Q: The target is a DUF3887 domain-containing protein from Terrisporobacter: MKKLRLLLMITLGCVMLGGCSSNKLSDDFNEEELKTTTKEVIQRLCNEEYDKIKEMSGKELIDAGVTEKIKEVWEPMAKDLGKFHSFDKEAVVGNGDQATVVIISKFENGNVKFTISYNKDMKLTGFYIK

The starting binder is a nanobody, numbered sequentially along its chain: QLQLVESGGGLVQAGGSMRLSCAASRNVDIYSAGWHRQAPGKQRELVAKIFDSSTKYADSVKGRFTISRDNTKNTVYLQMNSLKVEDTAVYYCAARIGTPYNLYWGQGTQVTVSS

Predicted complex (target, then binder):
């Protein structure tokens, strides 16, 4: 039985109640910019460019040590997954005053669901791998 | 050091047209850009934004304003047609530049629409 996927849980300064309004994306965001930026983050992860991901990350994510934990979670997974093939399904949803991008990515030996959240400054506030 | 430089503002009659330009003071890669405006006594508001060919507009300017980019000049434009007195404001260029896409603002250009 294969080990279950590792979950990288981030602790946001995000208000868990902030979704009162909806999943509607704020006008402060451009959906295509969000998708493109997220694909860049995933490619940087695949190239093990963790310092570059840290540069794209918001203060709360950095202070929680999540950018360091990404390496610990990713490298064992990447070894099992094999080569990156392609991006698949992509979705963007609002999350209060933040945006969340979900991209399914295909690898040689499986698929990975990346869930990455952004503040209005386009800095990462959430990073989840399943 | 790095500055966004707006140009093209001024006085125009209602119903007229005006084109604003925004360029970085050095040769840089603009990742995304937008225009905001602030009328006297009001909060700054988004007017238009662009990423690659994807654009968004405030409802109050849809159909009248067009944001565009010239990739060869790394310059962002706002074409404003059918101008109204309520379009009177200071217009600010904003852009995300380089990696990690930090946001930069211009100093603003006055657009005054007279009736």
């Amino acid at each position: 039985m294969k080990k279950l996927r590792l979950l990288l849980m981030i602790t946001l300064g995000c208000v868990m109640l902030g979704g009162c309004s909806s999943n509607k994306l704020s006008d402060d965001f451009n959906e295509e910019e969000l998708k493109t930026t997220t694909k860049e983050v995933i490619q940087r992860l695949c190239n093990e460019e963790y310092d570059k991901i840290k540069e794209m990350s918001g203060k709360e994510l950095i202070d929680a040590g999540v950018t360091e934990k990404i390496k610990e979670v990713w490298e064992p997974m990447a070894k099992d997954l094999g080569k990156f093939h392609s991006f698949d399904k992509e979705a963007v949803v609002g999350n209060g005053d933040q945006a969340t991008v979900v991209i399914i990515s295909k690898f040689e030996n499986g698929n990975v669901k990346f869930t990455i959240s952004y503040n209005k400054d386009m800095k990462l506030t959430g990073f989840y791998i399943k | 050091q790095l500055q966004l430089v707006e140009s093209g503002g001024g006085l125009v009659q209602a119903g007229g047209s005006m084109r604003l330009s925004c360029a970085a003071s050095r040769n840089v890669d603009i990742y995304s850009a937008g225009w905001h405006r602030q009328a006297p006594g009001k909060q700054r508001e988004l007017v238009a934004k662009i990423f690659d060919s994807s654009t968004k507009y405030a409802d109050s300017v849809k159909g009248r304003f067009t944001i565009s980019r010239d990739n060869t000049k790394n310059t962002v434009y706002l074409q404003m047609n059918s101008l109204k007195v309520e379009d009177t404001a200071v217009y600010y260029c904003a852009a995300r530049i380089g990696t990690p896409y930090n946001l930069y603002w211009g100093q603003g250009t006055q657009v005054t629409v007279s009736s």

Where do they meet?

A: On a largely acidic surface. It includes the target's loop from Ser26 to Asn30, its helical residues Glu32, Glu33, Thr36, Thr37, Glu40, Glu55 and Met56, and a stretch from Asp121 to Lys123. All structures and changes in binding here are computed, not measured.

Q: What happens with Arg96 to Glu, in the binder's CDR3?

A: The variant is expected to be a far weaker binder than the starting design, our incumbent. Arg96 hydrogen-bonds to the target backbone at Lys120 and Asp121 and rests against Asp121 and Met122. With glutamate there is no reliable pose, plausibly because its negative charge is repelled near Asp121.

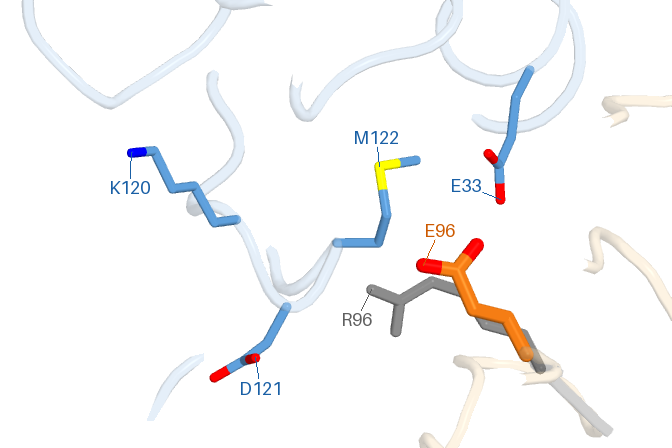
Arg96 to Glu is overlaid on the earlier pose, with the old side chain gray, the new one orange, and target Glu33, Lys120, Asp121 and Met122 blue. In every panel, a dashed line is a polar contact in that particular model; the text follows the consensus of the predictions, so the two can differ.

Q: And Tyr101 to Leu, in the same loop?

A: Binding is much less likely, by the model. Tyr101 lies against target Glu40 and Met56 and hydrogen-bonds to Glu40. Leucine has neither a flat ring nor a polar group, which may be why the complex becomes uncertain.

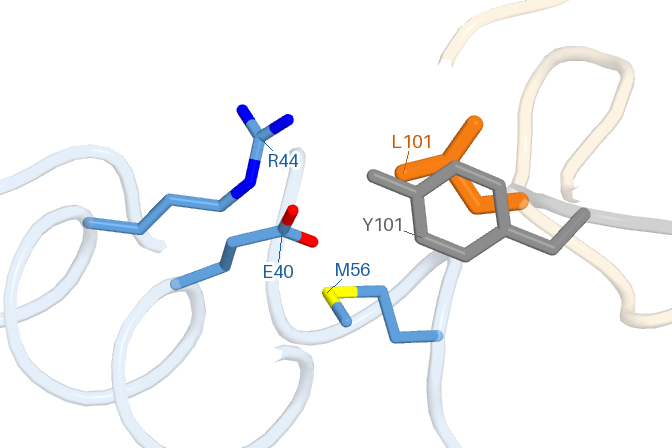
Tyr101 to Leu is shown with target Glu40, Arg44 and Met56.

Q: What about Ser32 to Thr, in CDR1?

A: A far weaker binder is expected. Ser32 hydrogen-bonds to target Glu33. Threonine keeps the hydroxyl, yet no dependable pose emerges, suggesting little room for its extra methyl group.

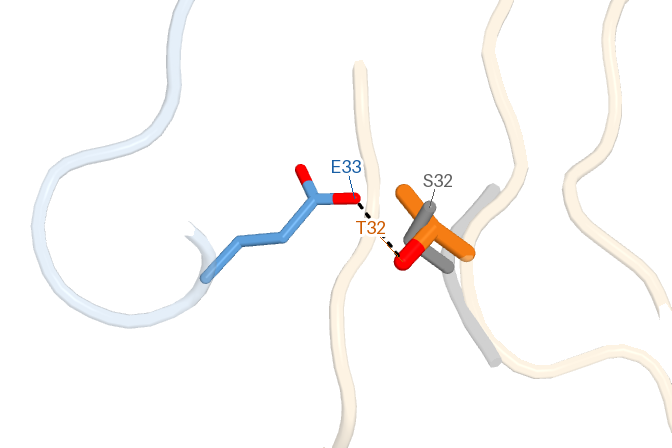
Ser32 to Thr appears beside target Glu33.

Q: Suppose Ser32 to Ala comes with Phe51 to Asp, in CDR2?

A: That variant is much less likely to bind, by the model, which cannot place it with confidence. Alanine cannot make serine's hydrogen bond. Phe51 covers target Glu32, Glu33 and Thr36, and aspartate would swap that broad surface for a negative charge beside acidic residues. Either replacement could be responsible.

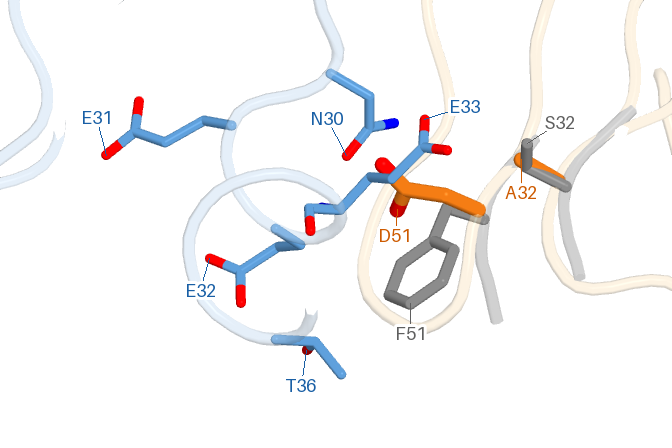
Phe51 to Asp and Ser32 to Ala are overlaid on the earlier pose near target Glu32, Glu33 and Thr36.

Q: How does Arg96 to Trp fare?

A: It is expected to be a much weaker binder. No convincing pose remains, and the rigid, bulky indole may not fit where flexible arginine reaches the target backbone at Lys120 and Asp121.

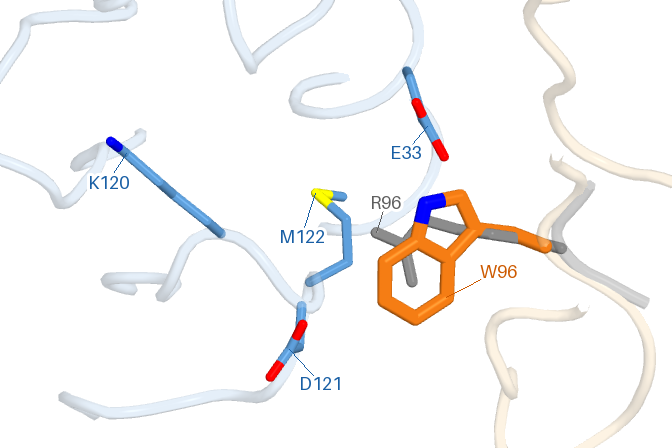
Arg96 to Trp is laid onto the earlier pose by target Lys120, Asp121 and Met122.

Q: And Ser54 to Asn, in CDR2, with Arg96 to Met?

A: By the model, this pair is far less likely to bind. Ser54 hydrogen-bonds to target Asn30 and sits against Glu32, and the longer asparagine might upset that spacing. Methionine cannot supply arginine's side-chain hydrogen bonds. The placement is unreliable, and the two effects cannot be separated.

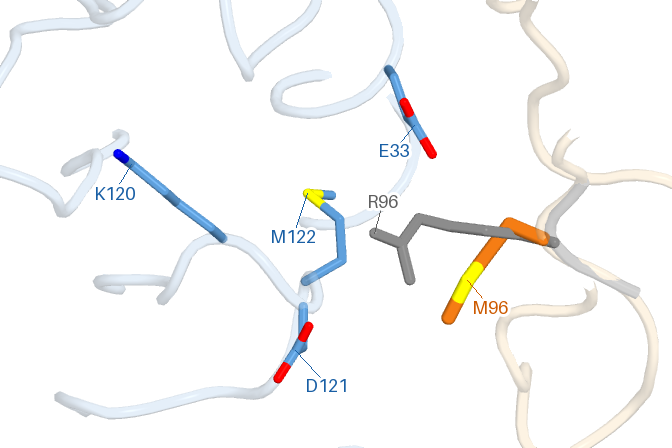
Arg96 to Met is superimposed on the earlier pose with target Lys120, Asp121 and Met122.

Q: What of Phe51 to Leu with Arg96 to Asn?

A: The prediction is a far weaker binder, without a trustworthy pose. Leucine offers less surface than phenylalanine to target Glu32, Glu33 and Thr36, while asparagine has less reach than arginine. This pair alone cannot show which matters.

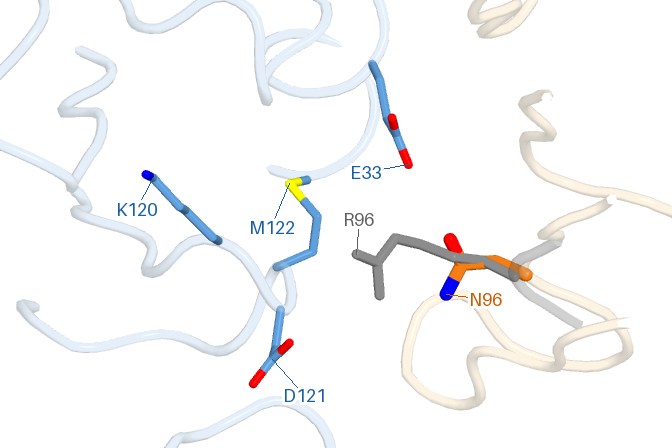
Arg96 to Asn is overlaid on the earlier pose among target Glu33, Lys120, Asp121 and Met122.

Q: What follows from Tyr31 to Arg, in CDR1, with Tyr101 to His?

A: It is about as likely to bind as the incumbent, by the model, so neither replacement is kept. Tyr31 touches target Glu33 and hydrogen-bonds to Thr37. Arg31 still bonds to Thr37 and adds a salt bridge to Glu40. His101 only grazes Glu40 and Asp121, giving up tyrosine's hydrogen bond and packing. The new bridge may offset that loss.

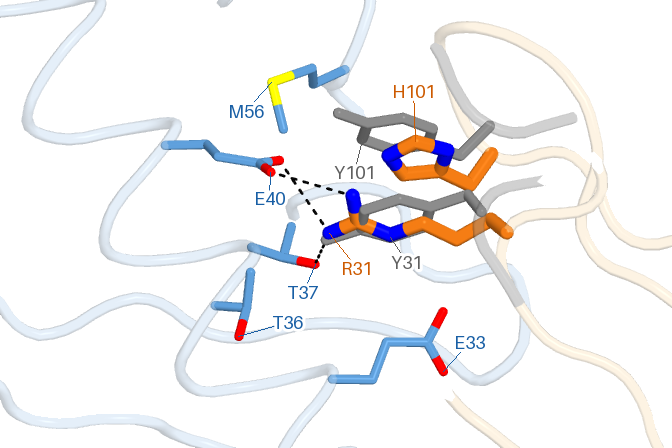
Tyr31 to Arg and Tyr101 to His are shown with target Glu33, Thr37, Glu40 and Met56.

Q: And Ser32 to Ala with Arg96 to His?

A: This is expected to be a much weaker binder, and its position is unresolved. The hydroxyl that bonds to target Glu33 is gone, and histidine may not reproduce arginine's contacts around Asp121. The loss could come from either or both.

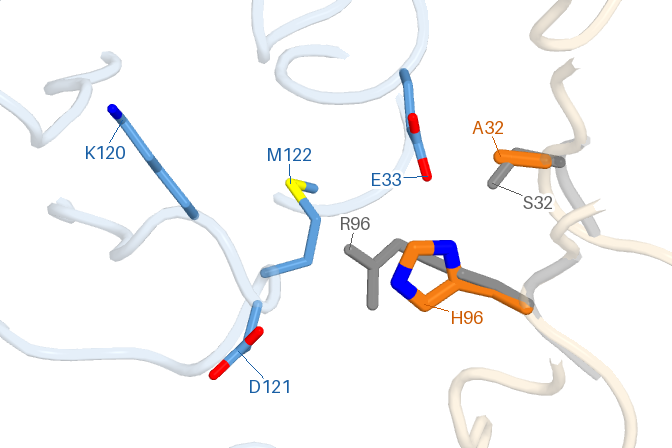
Arg96 to His and Ser32 to Ala are laid onto the earlier pose near target Glu33, Asp121 and Met122.

Q: How about Tyr31 to Ile with Gly98 to Arg, in CDR3?

A: This variant is expected to be a stronger binder and becomes the incumbent, carrying both replacements forward. Gly98 has no consistent target contact, whereas Arg98 forms a salt bridge with Glu40. Ile31 still rests on Glu33 but loses the hydrogen bonds to Thr37.

Elsewhere, binder Tyr101 trades its hydrogen bond to Glu40 for packing and a backbone bond at Met122. Binder Lys56 gains packing against Asp27, and Arg96 loses its bond to Lys120. The new charge pair is an appealing explanation, but neither replacement can be credited alone.

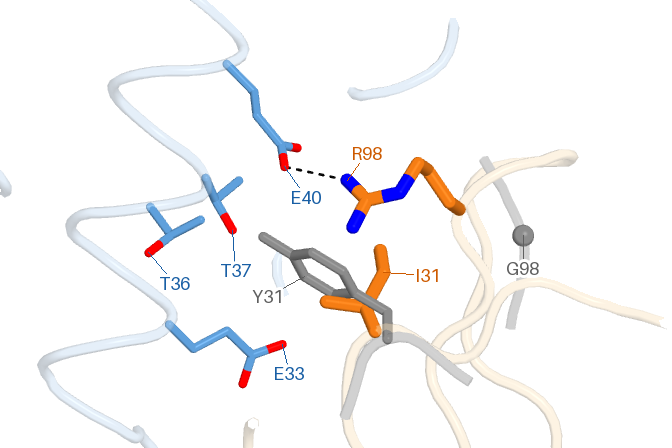
Tyr31 to Ile and Gly98 to Arg appear with target Glu33, Thr36, Thr37 and Glu40.

Q: From there, what do Ile31 to Thr and Tyr101 to Leu do?

A: They make binding far less likely, by the model, and leave no credible pose. Tyr101 now lies across target Met56, Met122 and Lys123, a span leucine may cover poorly. Threonine also offers less nonpolar surface to Glu33, though leucine's earlier result makes it the likelier cause.

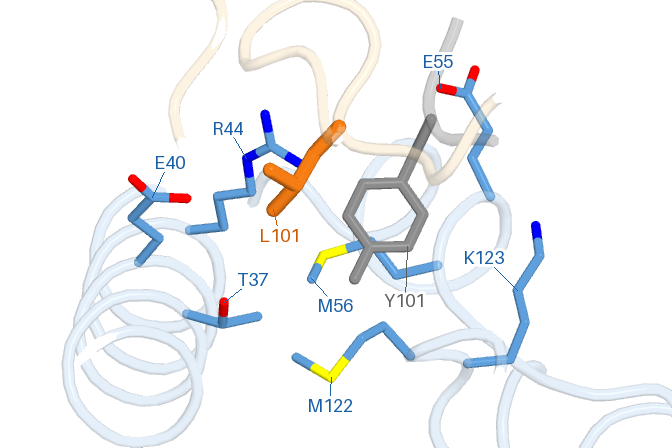
Tyr101 to Leu is drawn with target Glu40, Met56, Met122 and Lys123.

Q: And Ile31 to Thr with Lys49 to Arg, in CDR2?

A: A weaker binder is expected. Thr31 only brushes target Glu33, where isoleucine packs. Arg49 keeps lysine's hydrogen bond to the Asp28 backbone and adds packing there. The reduced contact at position 31 may explain the decline, but arginine could contribute.

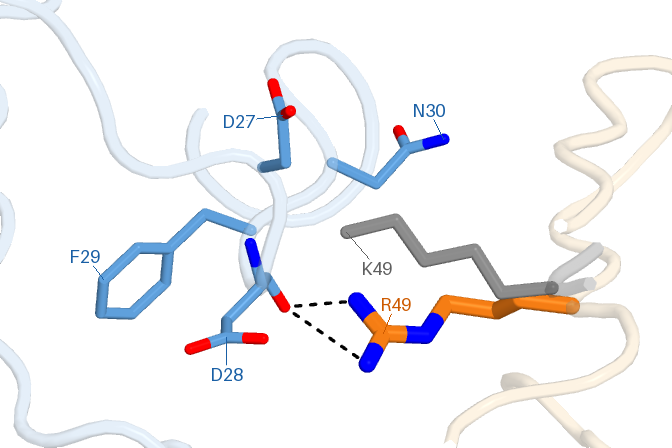
Lys49 to Arg is shown beside target Asp27, Asp28, Phe29 and Asn30.

Q: What does Arg96 to Trp do in this incumbent?

A: The model makes it much less likely to bind. Here Arg96 forms a salt bridge with target Glu33 and leans on Met122. Tryptophan again yields no settled pose, consistent with too much bulk.

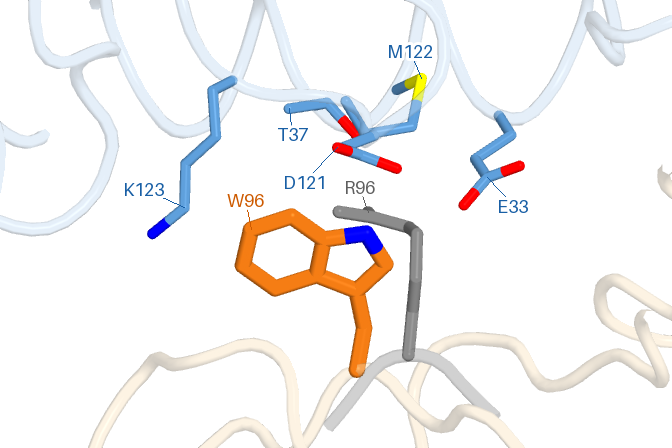
Arg96 to Trp appears among target Glu33, Asp121, Met122 and Lys123.

Q: How does Phe51 to Trp fare alongside Tyr101 to Leu?

A: The variant is expected to be a far weaker binder, and it cannot be placed reliably. Tryptophan may be too large where Phe51 meets target Glu32, Glu33 and Thr36. However, leucine removes the ring lying over target Met56, Met122 and Lys123, and its earlier results suggest that this alone could explain the loss.

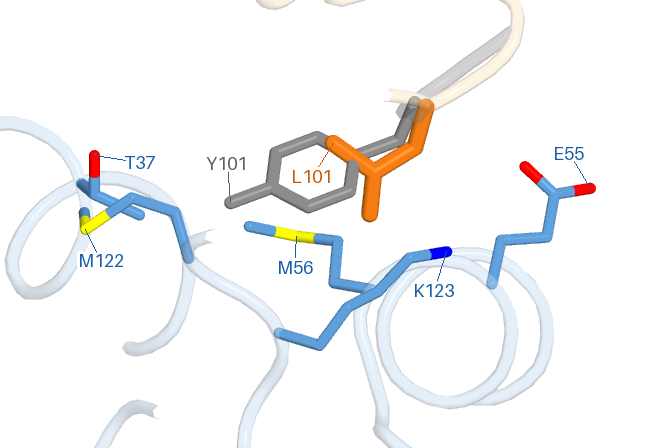
Tyr101 to Leu is overlaid on the earlier pose with target Glu55, Met56, Met122 and Lys123.

Q: And Arg96 to Asn by itself?

A: It is expected to be a stronger binder and becomes the incumbent. Asn96 gives up the bridge to target Glu33, keeps contact with Met122 and hydrogen-bonds to the Asp121 backbone. Binder Lys49 now pairs with Glu33, and framework Leu46 settles against Asp28. A compact amide seems to suit this spot.

The earlier loss with asparagine may therefore reflect Phe51 to Leu, although that variant also lacks Ile31 and Arg98.

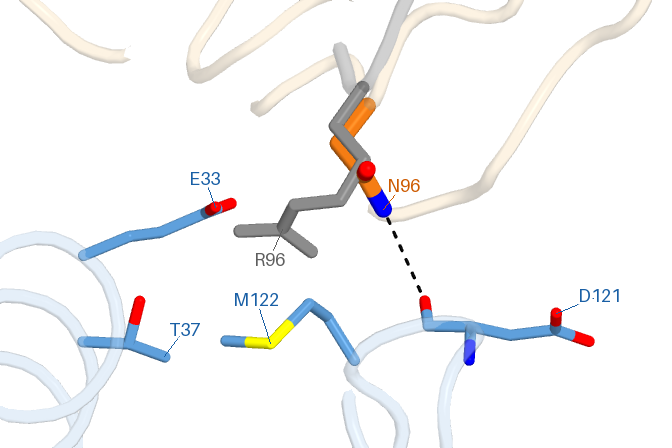
Arg96 to Asn is shown with target Glu33, Thr37, Asp121 and Met122.

Q: What about Lys56 to Leu, in CDR2, with Pro100 to Arg, in CDR3?

A: Binding becomes far less likely, by the model, with no reliable placement. Lys56 hydrogen-bonds to the target backbone at Asp27 and Phe29, which leucine's side chain cannot do. Pro100 has no persistent contact in the incumbent, so contacts say little about its role, though it may shape the loop.

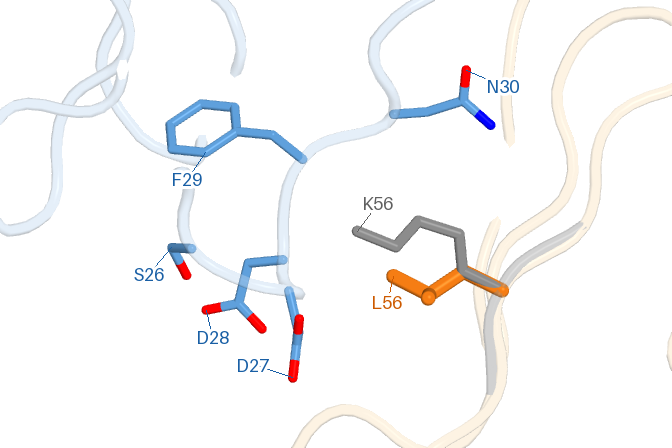
Lys56 to Leu is overlaid on the earlier pose along target Ser26 to Asn30.

Q: And Ser32 to Tyr?

A: That is expected to be a much weaker binder. Serine's hydrogen bond to target Glu33 gives way to an uncertain complex. Tyrosine holds its hydroxyl much farther out, and its ring probably crowds the interface.

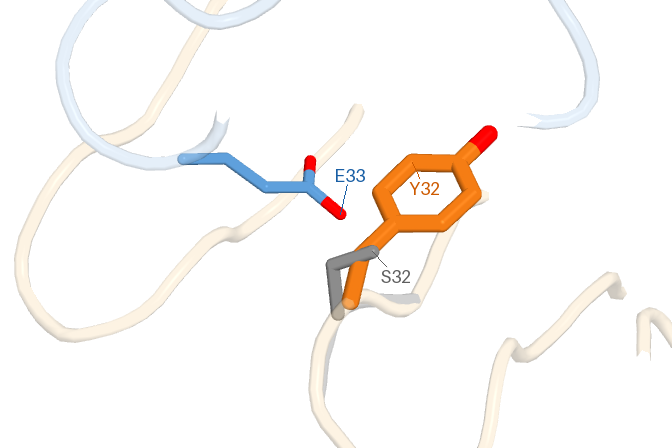
Ser32 to Tyr is laid onto the earlier pose beside target Glu33.

Q: Which design is best overall?

A: The one carrying Tyr31 to Ile, Arg96 to Asn and Gly98 to Arg. It is expected to be a far stronger binder than the start, with moderate confidence in its modelled interface. Its sequence is: QLQLVESGGGLVQAGGSMRLSCAASRNVDIISAGWHRQAPGKQRELVAKIFDSSTKYADSVKGRFTISRDNTKNTVYLQMNSLKVEDTAVYYCAANIRTPYNLYWGQGTQVTVSS

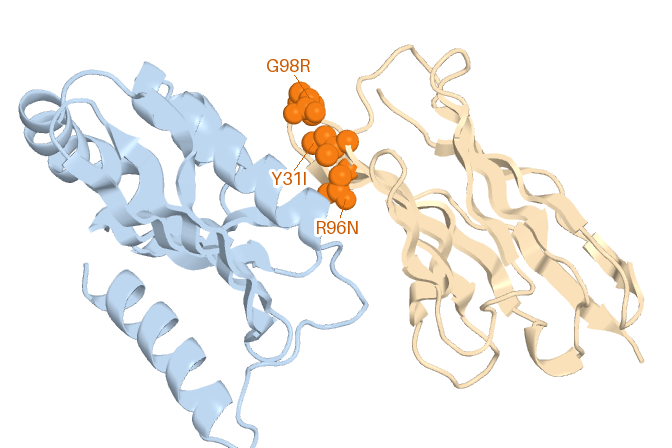
The whole complex shows the target in pale blue, the binder in pale orange and the replaced side chains as orange spheres.

Q: What does this target want from a binder?

A: The predictions favor well-placed positive charges and compact hydrogen-bonding groups. Binder Arg98 pairs with target Glu40, and Lys49 with Glu33, while Lys49, Ser54 and Lys56 hydrogen-bond to the target loop from Asp27 to Asn30. Position 32 prefers a small serine facing Glu33, and position 96 an asparagine reaching the Asp121 backbone, at least alongside Ile31 and Arg98.

They also favor aromatic surfaces: binder Phe51 over target Glu32, Glu33 and Thr36, and Tyr101 over Glu55, Met56, Met122 and Lys123.

They argue against threonine or tyrosine at binder position 32, glutamate or tryptophan at 96, and leucine at 101. Replacing Phe51, Ser54, Lys56 or Pro100 also looks risky, though that evidence comes only from paired replacements.